Sequence edits in a nanobody designed against a MarR family regulator

The target was a DNA-binding MarR family transcriptional regulator from Desulfobotulus.

Target sequence: MPSYQNFIVFLLAKANQKAQGVLKRYLKPYGLTPVQGLVLEALYNEATLTAGEIGKRLLLDNATVSGVLERLSEAGWIHKTGDTEDRRVIRVSLTRMAMDHQKMLHGDREKVSQEILAPFSHEERIILKRLLRDLYLENDR

Starting nanobody, numbered sequentially along the chain: QVQLQESGGGLVQAGGSLRLSCAVSGITISNYNMYWYRQAPGKQRELVAIINTGGDTKYADSAKGRFTISRDNTKNTVYLQMDNLKPEDTAVYYCNAKRGTTEYWGQGTQVTVSS

Here is the predicted structure of the unmutated complex.
Amino acid sequence: MPSYQNFIVFLLAKANQKAQGVLKRYLKPYGLTPVQGLVLEALYNEATLTAGEIGKRLLLDNATVSGVLERLSEAGWIHKTGDTEDRRVIRVSLTRMAMDHQKMLHGDREKVSQEILAPFSHEERIILKRLLRDLYLENDR
Amino acid sequence: QVQLQESGGGLVQAGGSLRLSCAVSGITISNYNMYWYRQAPGKQRELVAIINTGGDTKYADSAKGRFTISRDNTKNTVYLQMDNLKPEDTAVYYCNAKRGTTEYWGQGTQVTVSS
């Protein structure tokens, strides 16, 4: 095996590419992209967030968040409203249509996880998730 | 004038089958995502099945394996085949069409499943 294929950056890139492909397939019937799905998950967890809070929760830059919110609003998933005290603040909430989809999207998230993790034992899945979480949370050390 | 007209509901014994139809006028359904919802007395409306413009389908877990949504764009009609019906499936079933923020509802058809 070439040494570059054992390089951690290559491994992470290819694992992510496979995971994103699985998620895209499950989200296709809803017309959602993976990043759009993540924004909805954050809003299912917290009913109302500002655009800035969404960016912080998901580690996304302002331009990405703004573009995703516009497309979600156009497709009828979210409402964007200006804050009455600071018009630069955009508040985001779910539409009725988005709330109706919560159970289906939650079920799909579970199925996506099971498909991606199918090669691994129960113990390996726990270890993998812990190591991945530690990897992205340790970047400021 | 956009109308979505559901039919095919009724009384059926547990284990039986029904086929619901939703005949649509005033729009061309090929441009719309089509949905079936249901609402039992005293409960919130729930999404049962989706068929998008490309023919991809999704189902609520309570309906998976028993219900099949389909569309016939030439007849401008959407169907819900319901098999192995249970008393818990008793509800008013609504057809719904969505495109972006545009949404249309039918009047509903009653499905009653007796034990």

All structures and outcomes were computational predictions, and none was measured in the laboratory.

1. Editing binder lysine 58 to arginine (CDR2) and threonine 101 to glycine (CDR3) gave a design that ranked far lower than the start. Lys58 had hydrogen-bonded to the backbone of target Tyr26, lain against Pro29 and Tyr30, and formed a salt bridge with Asp108, whereas binder Thr101 only grazed the target. Arginine's broader tip may have fitted poorly despite its positive charge, but no reliable complex was predicted, and the edits were not separated.

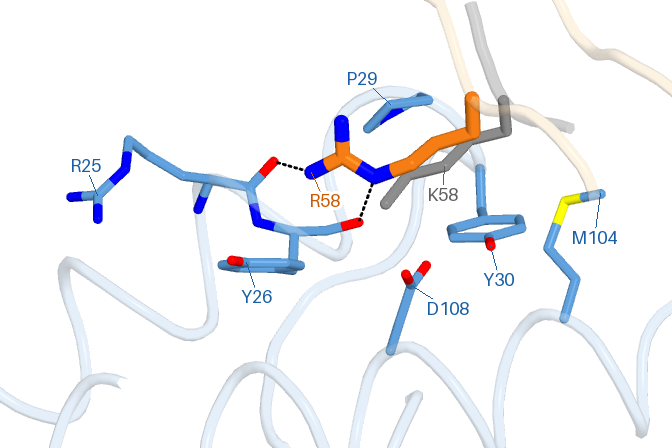
Lysine 58 to arginine near target Tyr26, Pro29, Tyr30 and Asp108, with the old side chain gray, the new one orange and target residues blue. These views use one predicted model apiece and draw its polar contacts as dashes; the text follows the consensus of the predictions, so the two can differ.

2. With aspartate 56 to tyrosine in CDR2, predicted affinity decreased sharply. Asp56 had rested against target Pro29, and the edited binder could not be placed with confidence. Either the lost negative charge or the bulky ring could have been responsible.

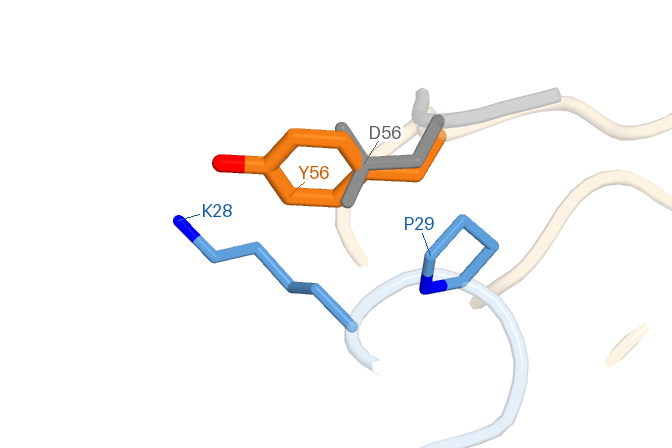
Aspartate 56 to tyrosine, beside target Lys28 and Pro29.

3. Tyrosine 35 to isoleucine (CDR1) with lysine 58 to leucine made the modelled interaction much weaker. Binder Tyr35 had packed against target His101. Isoleucine lacks its aromatic face, and leucine cannot make the polar bonds of Lys58, so either edit might explain why no dependable binding mode emerged.

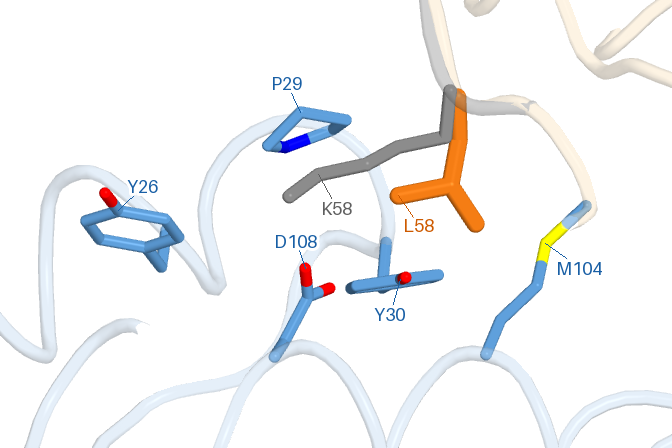
Lysine 58 to leucine, overlaid on the earlier pose with target Tyr26, Tyr30 and Asp108.

4. A design carrying asparagine 52 to serine and tyrosine 59 to arginine, both in CDR2, ranked worse, and the start remained the current lead. Asn52 had hydrogen-bonded to the backbone of target Pro29, which the shorter serine merely brushed. Position 59 scarcely reached target Met104 before or after, making the lost bond a plausible, though not isolated, cause.

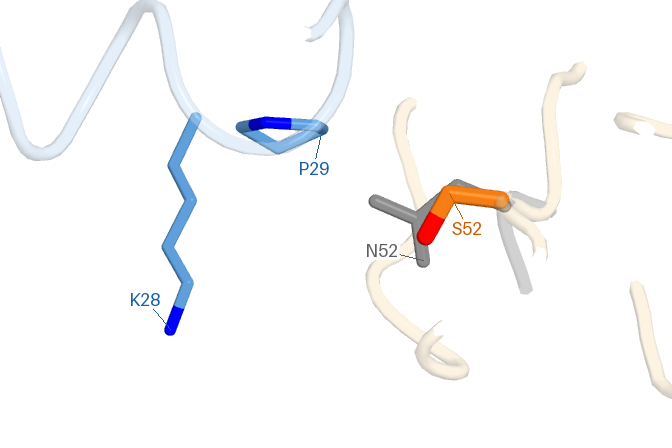
Asparagine 52 to serine, beside target Lys28 and Pro29.

5. Asparagine 33 to phenylalanine (CDR1) with threonine 53 to isoleucine (CDR2) ranked higher, and this design became the current lead. Neither original residue had held a steady contact. Phe33 now lay against target Tyr30 and Gly31, where a helix gives way to a loop, while Ile53 still made no lasting contact. The ring probably helped by covering more target surface, although an indirect contribution from Ile53 could not be excluded.

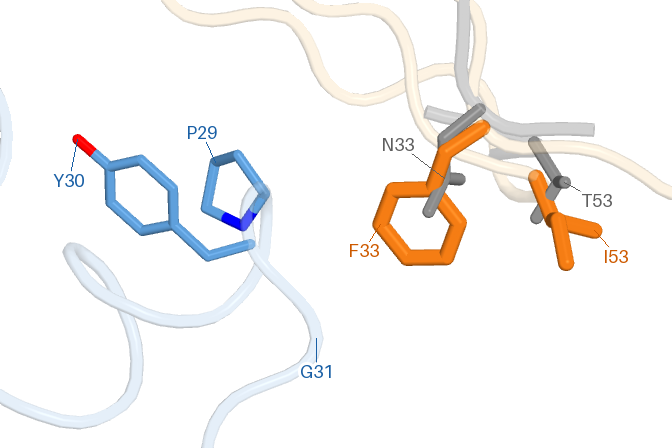
Asparagine 33 to phenylalanine and threonine 53 to isoleucine, with target Pro29, Tyr30 and Gly31.

6. Aspartate 56 to glutamine with glycine 100 to glutamate (CDR3) was predicted to impair binding severely. In the current lead, Asp56 lay against target Lys28 and Pro29, and binder Gly100 skimmed target Glu74, Ala75 and Gly76. The new placement was uncertain, but removing an acid beside a lysine and adding one near a glutamate could both have been unfavorable.

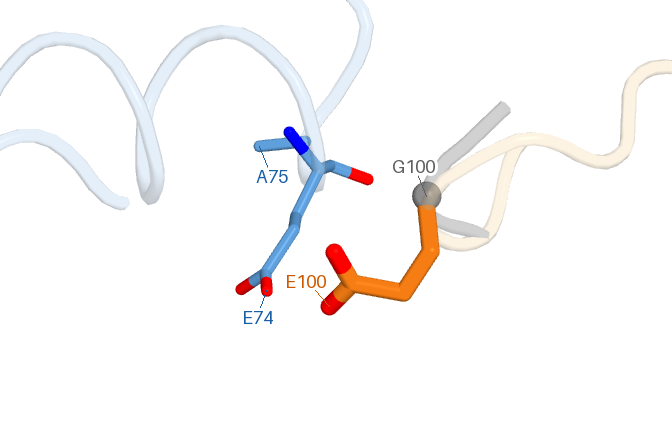
Glycine 100 to glutamate, overlaid on the earlier pose with target Glu74 and Ala75.

7. Combining asparagine 52 to methionine with aspartate 56 to glutamine gave a far lower ranking. In the current lead, Asn52 hydrogen-bonded to the backbone of target Lys28 and packed against Pro29. Methionine is a poor substitute for a hydrogen-bonding amide, but its effect could not be separated from that of Gln56, and the complex was too uncertain to interpret.

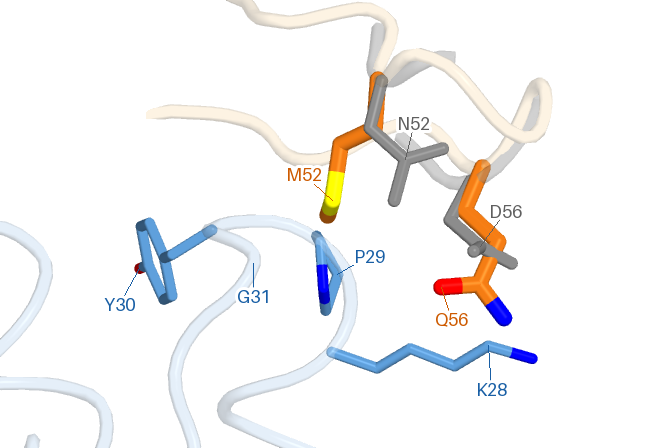
Asparagine 52 to methionine and aspartate 56 to glutamine, overlaid on the earlier pose with target Lys28 to Gly31.

8. After aspartate 56 to methionine and threonine 57 to isoleucine in CDR2, the modelled interaction became much weaker. No reliable arrangement was found. Because binder Thr57 had only glanced off target Pro29, the missing charge near target Lys28 seemed the likelier explanation.

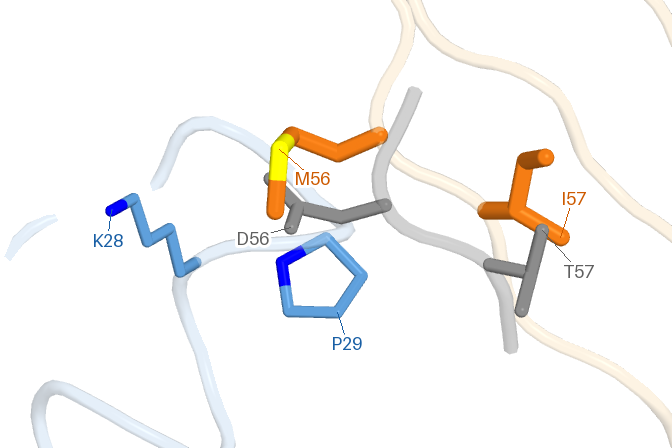
Aspartate 56 to methionine and threonine 57 to isoleucine, beside target Lys28 and Pro29.

9. Lysine 58 to threonine, made alone, greatly decreased predicted affinity. The binder no longer had a well-defined position. A short, neutral side chain presumably could not stretch across target Pro29 and Tyr30 to the Tyr26 backbone, or replace the salt bridge with Asp108.

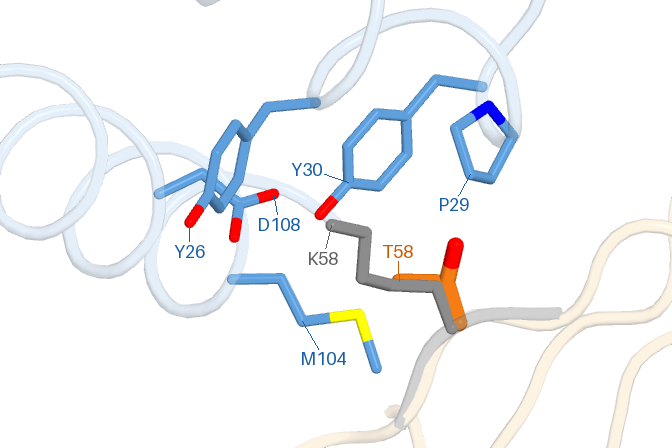
Lysine 58 to threonine, overlaid on the earlier pose with target Tyr26, Pro29, Tyr30 and Asp108.

10. The design with asparagine 52 to tryptophan ranked far worse. It yielded no trustworthy complex, possibly because the large indole could not fit where the compact amide had met the backbone of target Lys28.

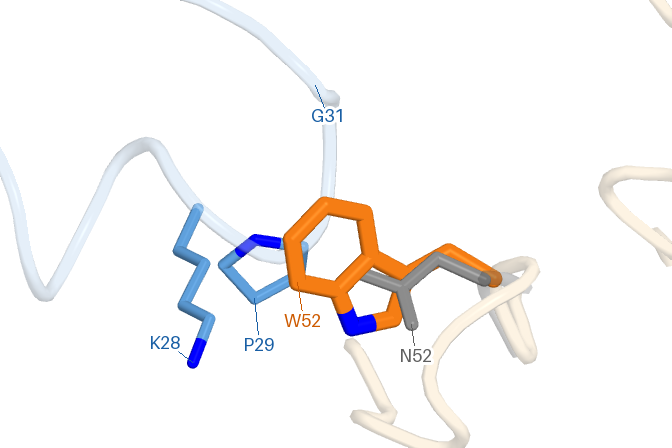
Asparagine 52 to tryptophan, overlaid on the earlier pose with target Lys28, Pro29 and Gly31.

11. Isoleucine 50 to threonine in CDR2 was predicted to impair binding greatly. Ile50 had packed against target Tyr30, and the threonine's contacts could not be assigned. A smaller, more polar residue probably made a poorer partner for that aromatic ring.

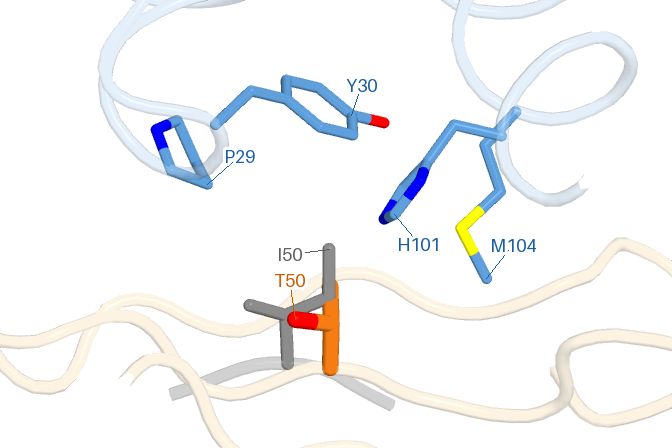
Isoleucine 50 to threonine, with target Tyr30, His101 and Met104.

12. Changing only aspartate 56 to isoleucine lowered the ranking steeply. The binding geometry became uncertain. Isoleucine offered a nonpolar surface for target Pro29 but no charge to complement Lys28, suggesting that packing alone was insufficient here.

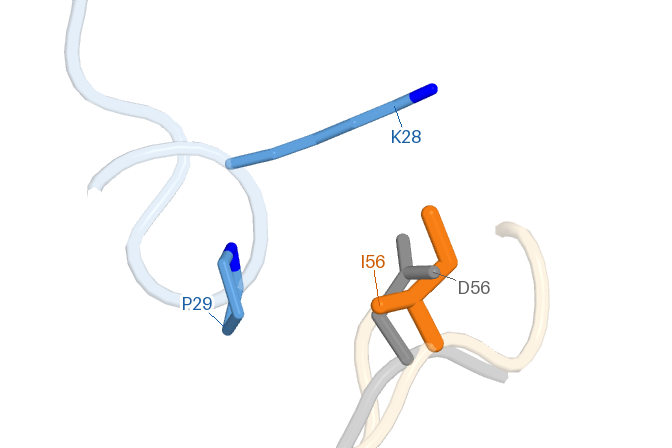
Aspartate 56 to isoleucine, beside target Lys28 and Pro29.

13. Aspartate 56 to tyrosine, now made in the current lead, weakened the modelled interaction drastically. As in design 2, no convincing placement was obtained, so binder Phe33 and Ile53 did not offset the exchange of an acid for a ring beside target Lys28 and Pro29.

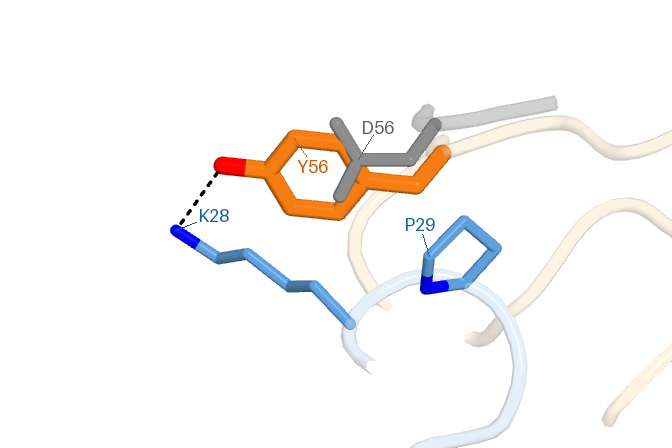
Aspartate 56 to tyrosine, with target Lys28 and Pro29.

14. Aspartate 56 to glutamate with tyrosine 59 to phenylalanine left predicted affinity about the same, and the current lead was retained. Glu56 preserved the packing against target Lys28 and Pro29 and added a salt bridge with Lys28. Binder Phe59, like the tyrosine, hardly met target Met104, while binder Lys58 gained packing against target Asp108. Tolerance of glutamate supported a need for negative charge at position 56, although the added contacts brought no net gain.

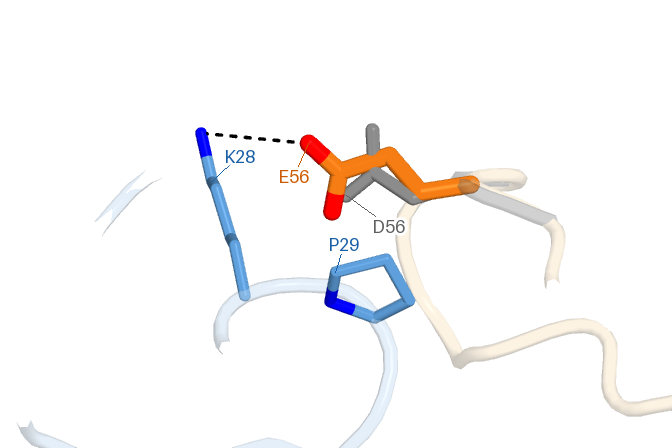
Aspartate 56 to glutamate, beside target Lys28 and Pro29.

15. With aspartate 56 to glutamine and lysine 58 to leucine, the design ranked far lower. Its position on the target was unresolved. The edits removed the charges facing target Lys28 and Asp108, and either loss may have been enough.

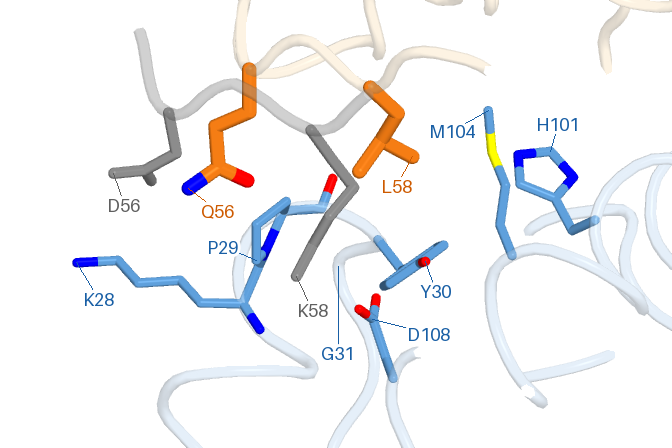
Lysine 58 to leucine and aspartate 56 to glutamine, with target Lys28, Pro29, Tyr30 and Asp108.

16. Lysine 98 to histidine in CDR3 increased predicted affinity and was carried into the current lead. Both side chains lay against target Met97, and elsewhere binder Lys58 gained packing against target Asp108. A compact, mostly neutral ring may suit methionine better than a flexible cation does, but the contacts alone did not explain the gain.

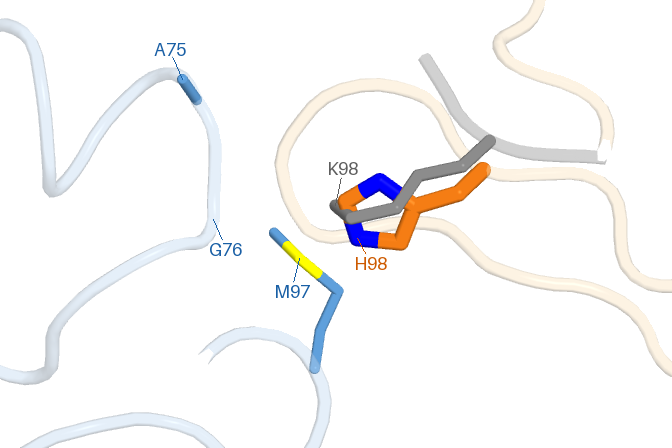
Lysine 98 to histidine, with target Ala75, Gly76 and Met97.

17. Histidine 98 to tyrosine ranked about level with the current lead and was not kept. Tyr98 maintained the contact with target Met97 and added a hydrogen bond to the backbone of Gly76. Either ring appeared adequate, and the new bond may only have repaid the cost of displacing water.

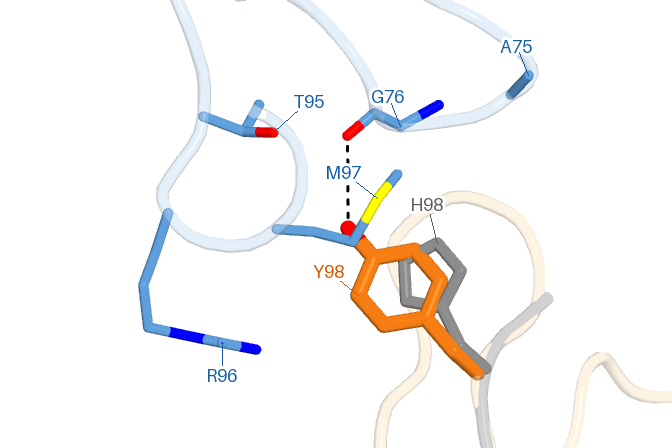
Histidine 98 to tyrosine, with target Gly76, Arg96 and Met97.

18. Glycine 100 to alanine left the modelled interaction essentially unchanged, so glycine stayed. Both residues only skimmed target Glu74, Ala75 and Gly76, suggesting room for a methyl group but little for it to engage.

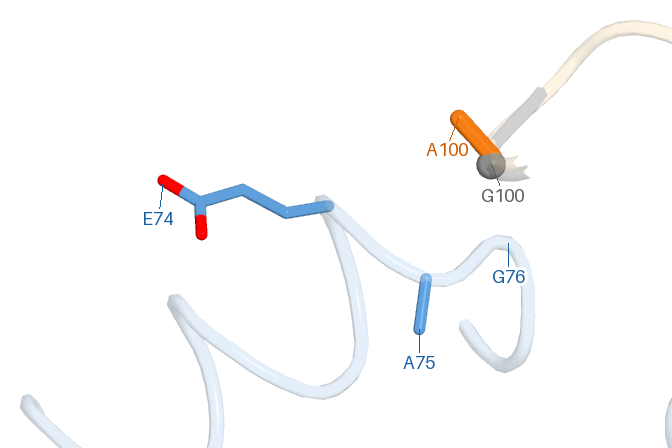
Glycine 100 to alanine, with target Glu74, Ala75 and Gly76.

Design 16 was the best overall, carrying asparagine 33 to phenylalanine, threonine 53 to isoleucine and lysine 98 to histidine. It ranked far higher than the start, and its interface was predicted with confidence.

Final sequence: QVQLQESGGGLVQAGGSLRLSCAVSGITISNYFMYWYRQAPGKQRELVAIINIGGDTKYADSAKGRFTISRDNTKNTVYLQMDNLKPEDTAVYYCNAHRGTTEYWGQGTQVTVSS

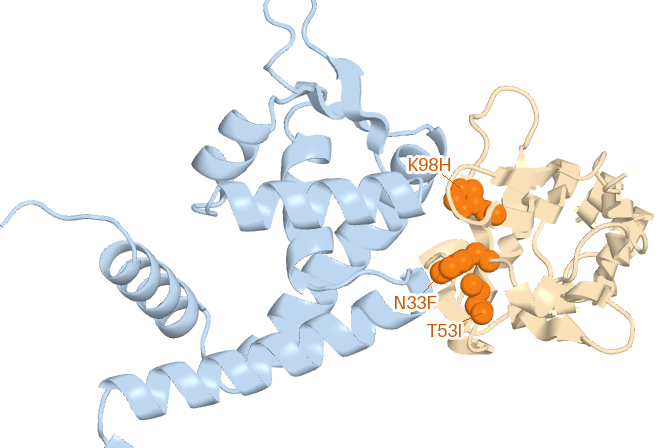
The final complex, with the target pale blue, the binder pale orange and side chains that differ from the start shown as orange spheres.

The predictions favored a closely matched CDR2 against the target helix spanning Tyr26 to Tyr30. This meant binder Lys58 reaching the target's Tyr26 backbone and Asp108, an acid at binder position 56 beside target Lys28, binder Asn52 bonding to the target backbone, and nonpolar binder Ile50 against target Tyr30. They also favored phenylalanine at binder position 33, introduced only alongside Ile53, and histidine or tyrosine at position 98 against target Met97.

Further contacts in the final model were not tested individually. Binder Tyr35 and Leu47 packed against target His101, and binder Tyr37 hydrogen-bonded to target Asp100. Binder Arg45, Asp61 and Glu103 formed salt bridges with target Asp100, Lys111 and Arg96, respectively.

The predictions argued against neutral residues at binder position 56, replacing Lys58 or Asn52, and a small polar residue at position 50. They favored preserving those contacts while placing aromatic side chains against target Tyr30 and Met97, whereas an extra hydrogen bond or salt bridge did not necessarily raise the ranking.